User: The target is a DUF2188 domain-containing protein from Nonomuraea dietziae, possibly just one domain of it, and the binder is a 112-residue nanobody.

Target sequence: MAGQANSRDVVQRPDGSWAVTRPDGERALFTAETQAEAVKRASELLQRDGGGELRVHGTDGKVRDQRTIAPGNDPVPPKG

Starting nanobody: EVQLVESGGGLVQAGGSLRLSCVASGITLKNNVLAWYRQPPGNERDWVATIMGSTPMPADSVKGRFTVSRDNAKNTLYLQMNSLEPEDTATYYCWDYDYDIWGQGTLVTVSS

The two are predicted to dock like this:
Amino acid sequence: MAGQANSRDVVQRPDGSWAVTRPDGERALFTAETQAEAVKRASELLQRDGGGELRVHGTDGKVRDQRTIAPGNDPVPPKG
Amino acid sequence: EVQLVESGGGLVQAGGSLRLSCVASGITLKNNVLAWYRQPPGNERDWVATIMGSTPMPADSVKGRFTVSRDNAKNTLYLQMNSLEPEDTATYYCWDYDYDIWGQGTLVTVSS
Repeated sequence: MAGQANSRDVVQRPDGSWAVTRPDGERALFTAETQAEAVKRASELLQRDGGGELRVHGTDGKVRDQRTIAPGNDPVPPKG
Repeated sequence: EVQLVESGGGLVQAGGSLRLSCVASGITLKNNVLAWYRQPPGNERDWVATIMGSTPMPADSVKGRFTVSRDNAKNTLYLQMNSLEPEDTATYYCWDYDYDIWGQGTLVTVSS
């Protein structure tokens, strides 16, 4: 497995919704109506996954905010 | 071997309802992040709903009509689809985020 810390991107789709994606995939893990909700749900996912980096893109596609998300209290163990 | 198997698809008139099931084997569902996606004919696979822990997150396009749930005792993810529209016609797939595995899909056809 790659040694890169977990990362999730919040990116606006053409229809105006905000998608949460993995760095390696184009498929949305889920979407939300607002950037704020997408950020909230992506943070929850990262907390569950043992922490990582949340990258928030502007409507121009550029990363405008990046945060380190601490692990949650009971993260899911890594898969083999 | 870990497998997901969808069922419950079929032909239904607009306004009708269907309940899709996705049964997992080879794993025990606990707090897995599980999702439904759909692929309309000639289109890309698109997100429908996710359940993260006990929190359902439907896509805006199906909010109020579709309900995602799970029954860990039966090792099963569900999608209750109400007020179906012709635009809901697609092959529906379940997906386990933690294992990164897909089911084979179940076809839903909504006639007008």

Where does the nanobody sit?

Model: The site spans the target's helical residues R41, E44, L45, R48 and D49, strand residues R8, R13, L29, F30 and T31, and nearby loop residues including R22, R27 and K79. Numbering runs sequentially along each chain, not by an antibody scheme. Every structure and binding outcome here is computed, not measured.

User: Each mutant is compared with the baseline, the best design so far. Take T55I in the nanobody's CDR2, where threonine grazes the target's R41. Is it expected to keep, gain or lose binding?

Model: It is likely to keep it. Isoleucine also only grazes R41, so swapping the hydroxyl for more hydrocarbon appears to matter little. The baseline stays.

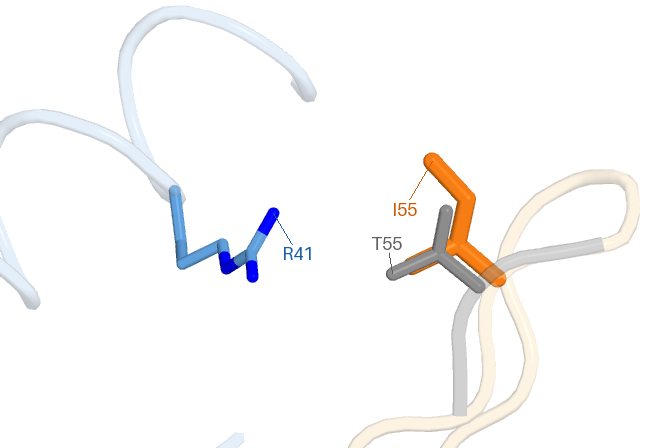
T55I beside the target's R41, with the old side chain gray, the new one orange and target residues blue. Only one of the repeated predictions is pictured each time, with dashes for its possible hydrogen bonds; a bond that most other predictions lack is treated as absent in the text.

User: D98 in CDR3 forms a salt bridge with the target's R48 and lies near its like-charged D49. Should I prioritize D98N?

Model: No, predicted binding falls sharply, and the mutant cannot be placed reliably on the target. Asparagine is similar in size but neutral, which suggests the attraction to R48 outweighs any repulsion from D49.

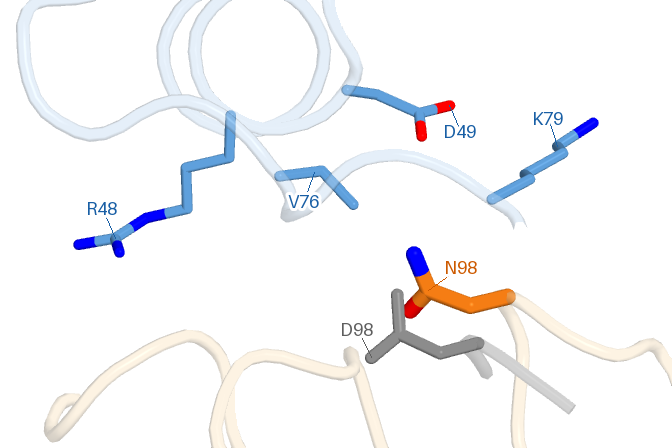
D98N with the target's R48, D49, V76 and K79.

User: Y97 in CDR3 hydrogen-bonds to the target's R8 and D49, and to R22 through its backbone, while resting against R22, L29, L45 and D49. Is Y97F likely to hurt?

Model: Yes, predicted binding drops, and the binding mode becomes uncertain. Phenylalanine keeps the ring but lacks the hydroxyl, so the side chain's hydrogen bonds are probably what is missed.

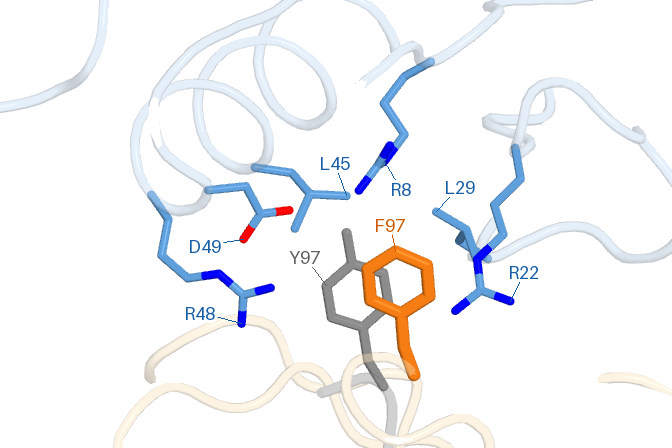
Y97F with the target's R8, R22, L29, L45, R48 and D49.

User: Back at T55, on the fringe of the target's R41. True or false: T55Q changes predicted binding very little.

Model: True. The longer glutamine lies against R41, and the nanobody's M52 now meets that arginine too, but the added contact brings no clear benefit. Threonine stays.

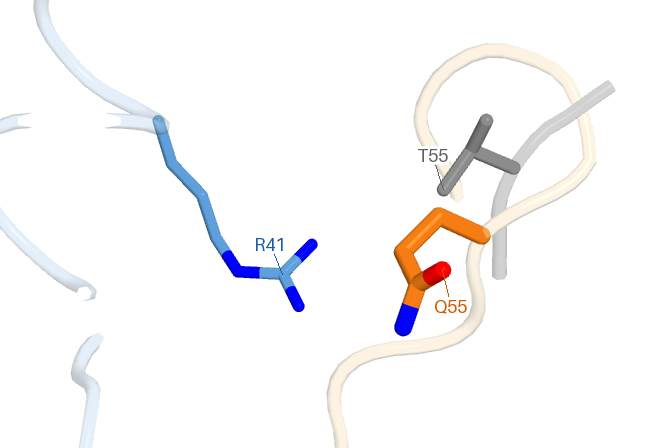
T55Q beside the target's R41.

User: T28 in CDR1 has no lasting contact with the target. Claim: T28S and the baseline are predicted to bind about equally.

Model: False; the mutant is predicted to bind better and becomes the baseline. Serine makes no lasting contact either, and the nanobody's D60 stops resting against the target's E33. Less crowding of like charges could help, but the contacts give no clear explanation.

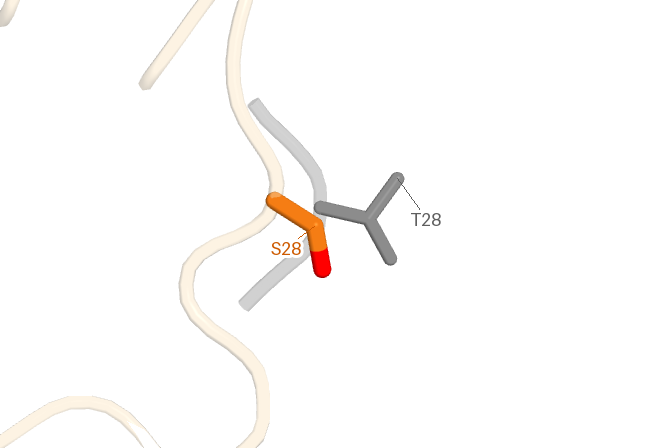
T28S, with no target residue close enough to draw.

User: Next, T55I together with P56L in CDR2. The threonine skims the target's R41, and the proline has no steady contact. Is this a tighter or a looser binder?

Model: Tighter, by prediction, so both substitutions are carried forward. I55 now settles against R41, L56 makes no steady contact, and the nanobody's D60 returns to the target's E33. T55I alone was neutral earlier, so replacing proline may let the loop seat isoleucine better, though P56L is not tested alone.

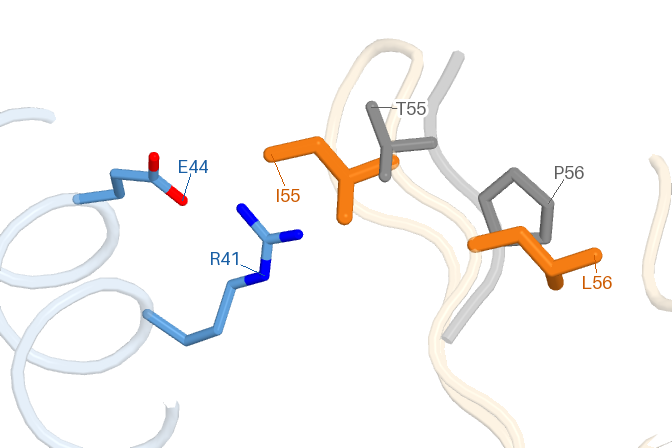
T55I and P56L with the target's R41 and E44.

User: N31S in CDR1 comes paired with Y97F. N31 makes a backbone hydrogen bond to the target's R48, while Y97 bonds to R8 and D49 and leans on L29, L45 and D49. Should this mutant keep, gain or lose binding?

Model: It is likely to lose a great deal, and no dependable complex emerges. The missing tyrosine hydroxyl is a plausible contributor, given the earlier Y97F result, but the share of N31S is unknown.

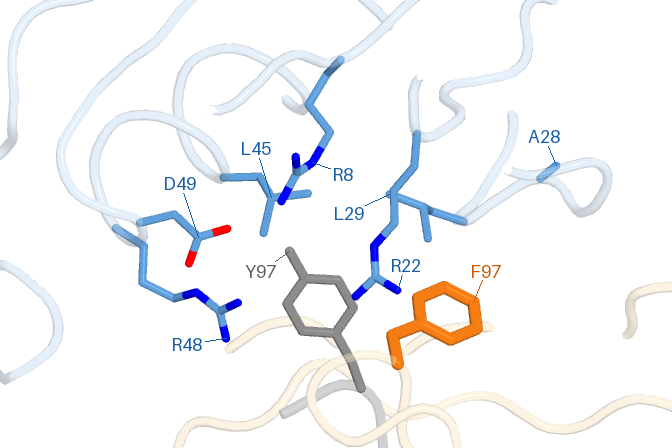
Y97F from the double mutant, with the target's R8, R22, A28, L29, L45, R48 and D49.

User: Should I prioritize S28T with Y99D, in CDR1 and CDR3? Neither current residue touches the target consistently.

Model: No, predicted binding falls steeply. Neither new residue touches it consistently either, so contacts do not explain this. S28T undoes an earlier gain, and Y99D adds negative charge beside the nanobody's D98 and D100, possibly disturbing the loop. Their effects cannot be separated.

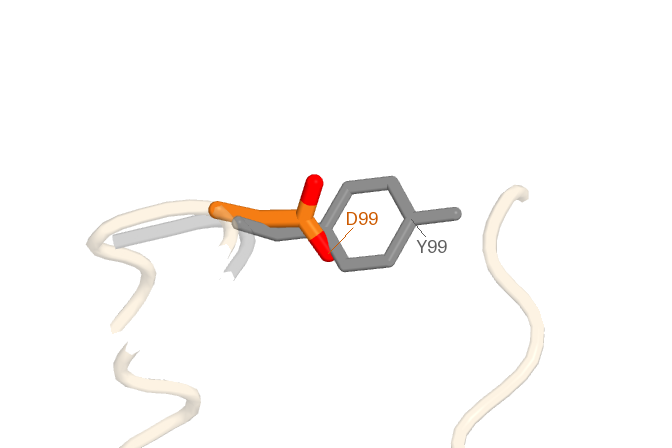
Y99D from the double mutant, with no target residue near enough to draw.

User: P58 in CDR2 has no stable contact with the target. Is P58Y likely to hurt the interaction?

Model: No, it should actually help, and it joins the baseline. Tyrosine forms no stable contact either, so the predicted gain is presumably indirect, perhaps a change in how the neighboring M57 is presented.

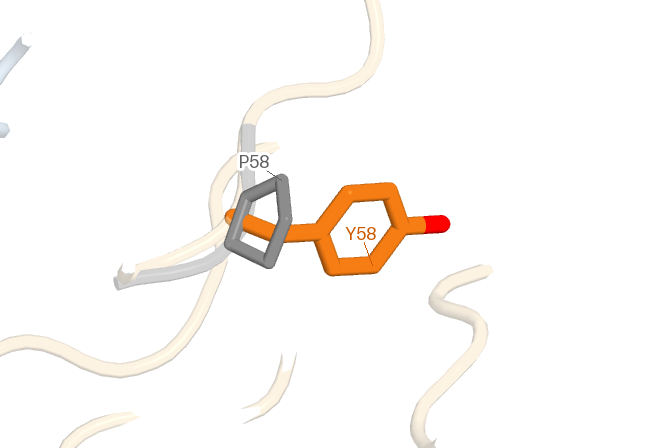
P58Y, with no target residue within drawing range.

User: That M57 lies against the target's F30 and R41. True or false: M57S changes predicted binding very little.

Model: False; it deteriorates greatly. Serine still touches F30 but loses R41. The nanobody's T50 picks up F30 and a hydrogen bond to the target's L29 backbone, while its W95 leaves the target's R27. Serine is probably too short and polar to fill methionine's space.

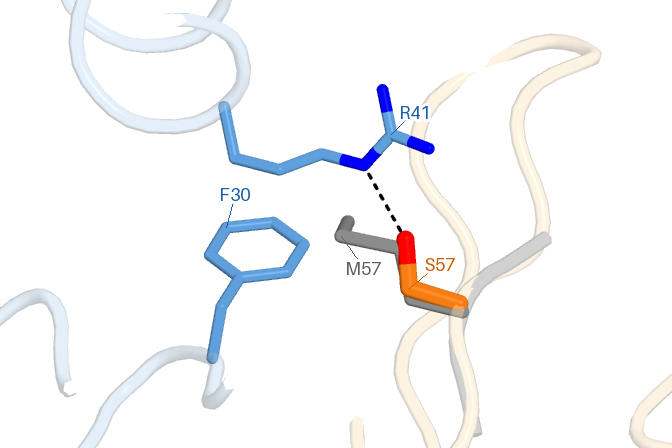
M57S with the target's F30 and R41.

User: M57Q puts a longer side chain than serine at that same contact with F30 and R41. Claim: it and the baseline are predicted to bind about equally.

Model: False; it is predicted to bind far worse, with no trustworthy placement. Glutamine has roughly methionine's reach, so length alone seems insufficient. Both results suggest that the target's F30 ring and R41 stem favor a nonpolar partner.

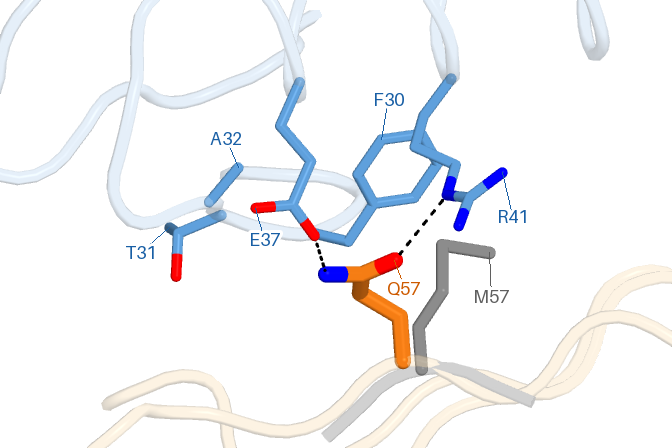
M57Q with the target's F30, T31, A32, E37 and R41.

User: S54 in CDR2 makes no regular contact with the target. Is S54D tighter or looser?

Model: Neither; predicted affinity about matches the baseline, which stays. Aspartate finds no partner, so the extra charge seems to do little here despite the site's many arginines.

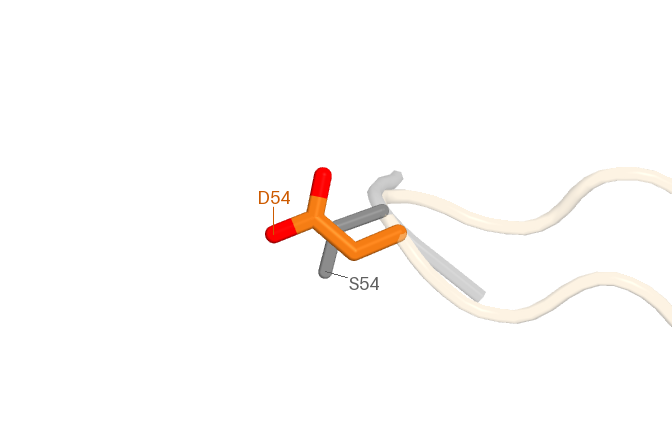
S54D, with no target residue close enough to show.

User: Now Y97N with Y99D. Y97 bonds to the target's R8 and D49 and nestles against R22, L29, L45 and D49, and in this baseline Y99 touches K79. Is the expectation to keep, gain or lose binding?

Model: To lose it, by a wide margin. N97 merely brushes L45 and D49, and D99 has no steady contact. The nanobody's D98 loses its salt bridge to R48, although its D100 gains one to R22. Removing both rings probably leaves CDR3 poorly seated, but neither substitution can be blamed alone.

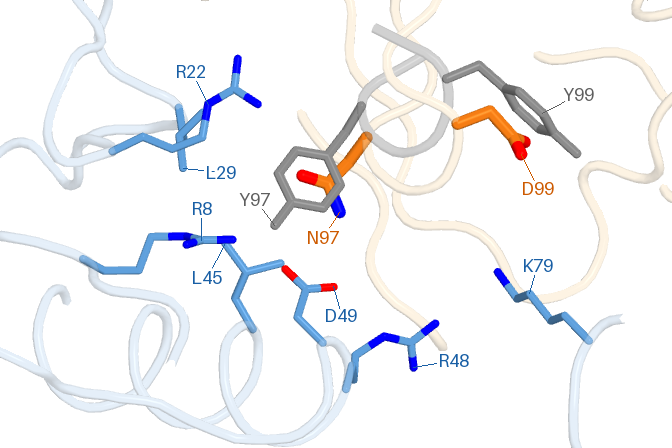
Y97N and Y99D with the target's R8, R22, L29, L45, R48, D49 and K79.

User: V33 in CDR1 rests against the target's R48. Should I prioritize V33T?

Model: No, predicted binding drops heavily. Threonine only skims the target's L45. The nanobody loses the D98 salt bridge to R48, the Y37 hydrogen bond to R27 and the Y97 packing against D49, while its D100 pairs with R27. Threonine is shaped like valine, so the likely problem is a hydroxyl where a methyl helped position R48.

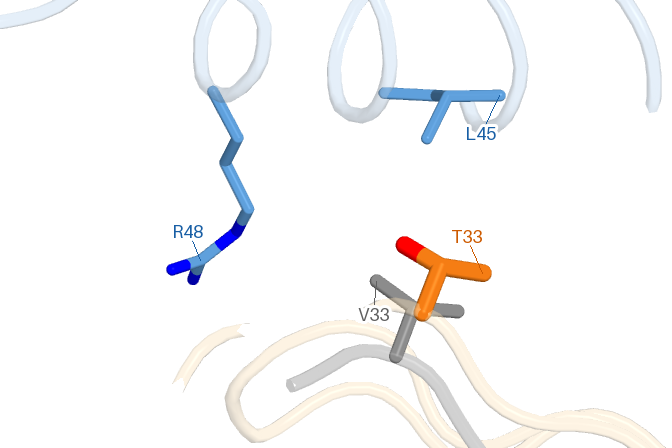
V33T with the target's L45 and R48.

User: D98 still pairs with the target's R48 near D49, and in this baseline it also touches K79. Is D98T likely to hurt?

Model: Yes, the predicted loss is large. Threonine contacts the target's V76 and cannot form the salt bridge. The nanobody's V33 gains contact with L45, but its Y37 loses the hydrogen bond to R27, its W95 and W102 leave that arginine, and its own R45 comes near it. As with asparagine, losing the charge seems to unsettle the interface.

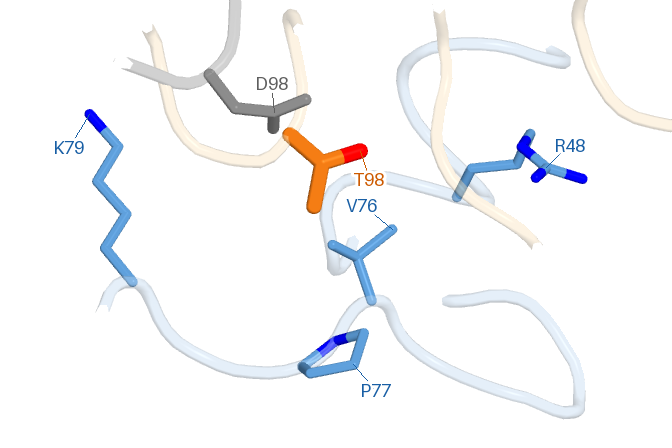
D98T with the target's R48, V76, P77 and K79.

User: D98E keeps the negative charge at that contact with R48 and K79. True or false: it changes predicted binding very little.

Model: False; it deteriorates, though less severely than with the neutral replacements. Glutamate keeps the R48 bridge and the nanobody's D100 gains one to R22, but the K79 contact goes. The shorter aspartate apparently fits better.

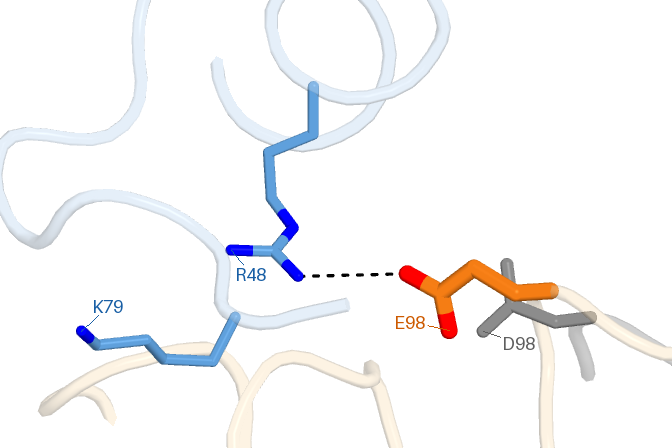
D98E with the target's R48 and K79.

User: Consider I55L with D100K. I55 sits against the target's R41, and D100 in CDR3 just brushes R22. Claim: this mutant and the baseline are predicted to bind about equally.

Model: False; it is predicted to bind much worse, and its placement is unreliable. Lysine may be repelled by the target's R22 and R27, while leucine branches differently from isoleucine. Neither substitution is isolated, so the cause remains uncertain.

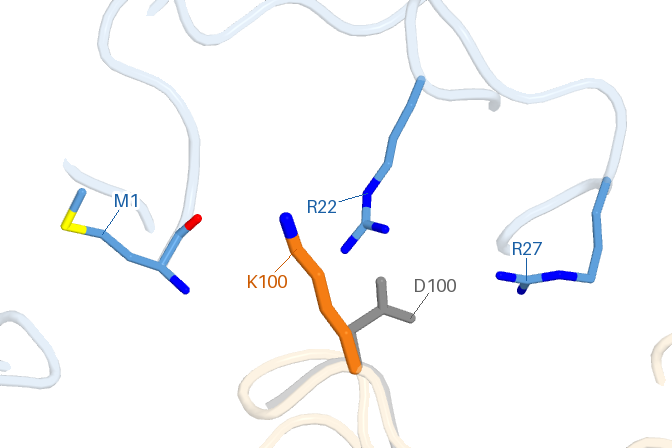
D100K, with the mutant laid onto the earlier design's pose, beside the target's M1, R22 and R27.

User: Which design comes out best overall?

Model: The one carrying T28S, T55I, P56L and P58Y. It is predicted to bind far better than the start, with a confidently modelled interface. Of the changed residues, only I55 steadily touches the target.

Final nanobody: EVQLVESGGGLVQAGGSLRLSCVASGISLKNNVLAWYRQPPGNERDWVATIMGSILMYADSVKGRFTVSRDNAKNTLYLQMNSLEPEDTATYYCWDYDYDIWGQGTLVTVSS

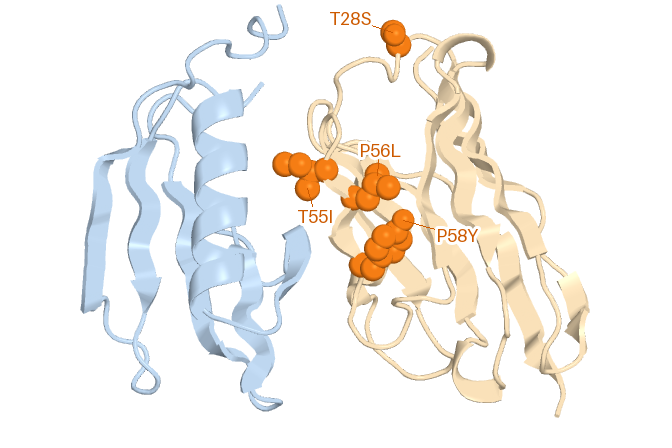
The whole final complex, with the target pale blue, the nanobody pale orange and side chains that differ from the start as orange spheres.

User: So what does this target want from a binder?

Model: The predictions favor a short acidic side chain at nanobody position 98 and a nonpolar valine at 33, both meeting the target's R48. They favor tyrosine at 97, its ring against L29 and L45 and its hydroxyl available to R8 and D49, and a long nonpolar residue at 57 against F30 and R41.

The nanobody's Y37, W47, W95 and W102 cover the target's stretch from R27 to T31, its M52 meets the helix, and its D46 pairs with R13, though none is tested by substitution. Around these contacts, the predictions favor serine at 28, isoleucine and leucine together at 55 and 56, and tyrosine at 58, while 54 tolerates aspartate.

They argue against neutralizing or lengthening D98, removing the Y97 hydroxyl, and placing polar residues at 33 or 57. Aspartate at 99 and lysine at 100 are also suspect, although each appears only alongside another substitution.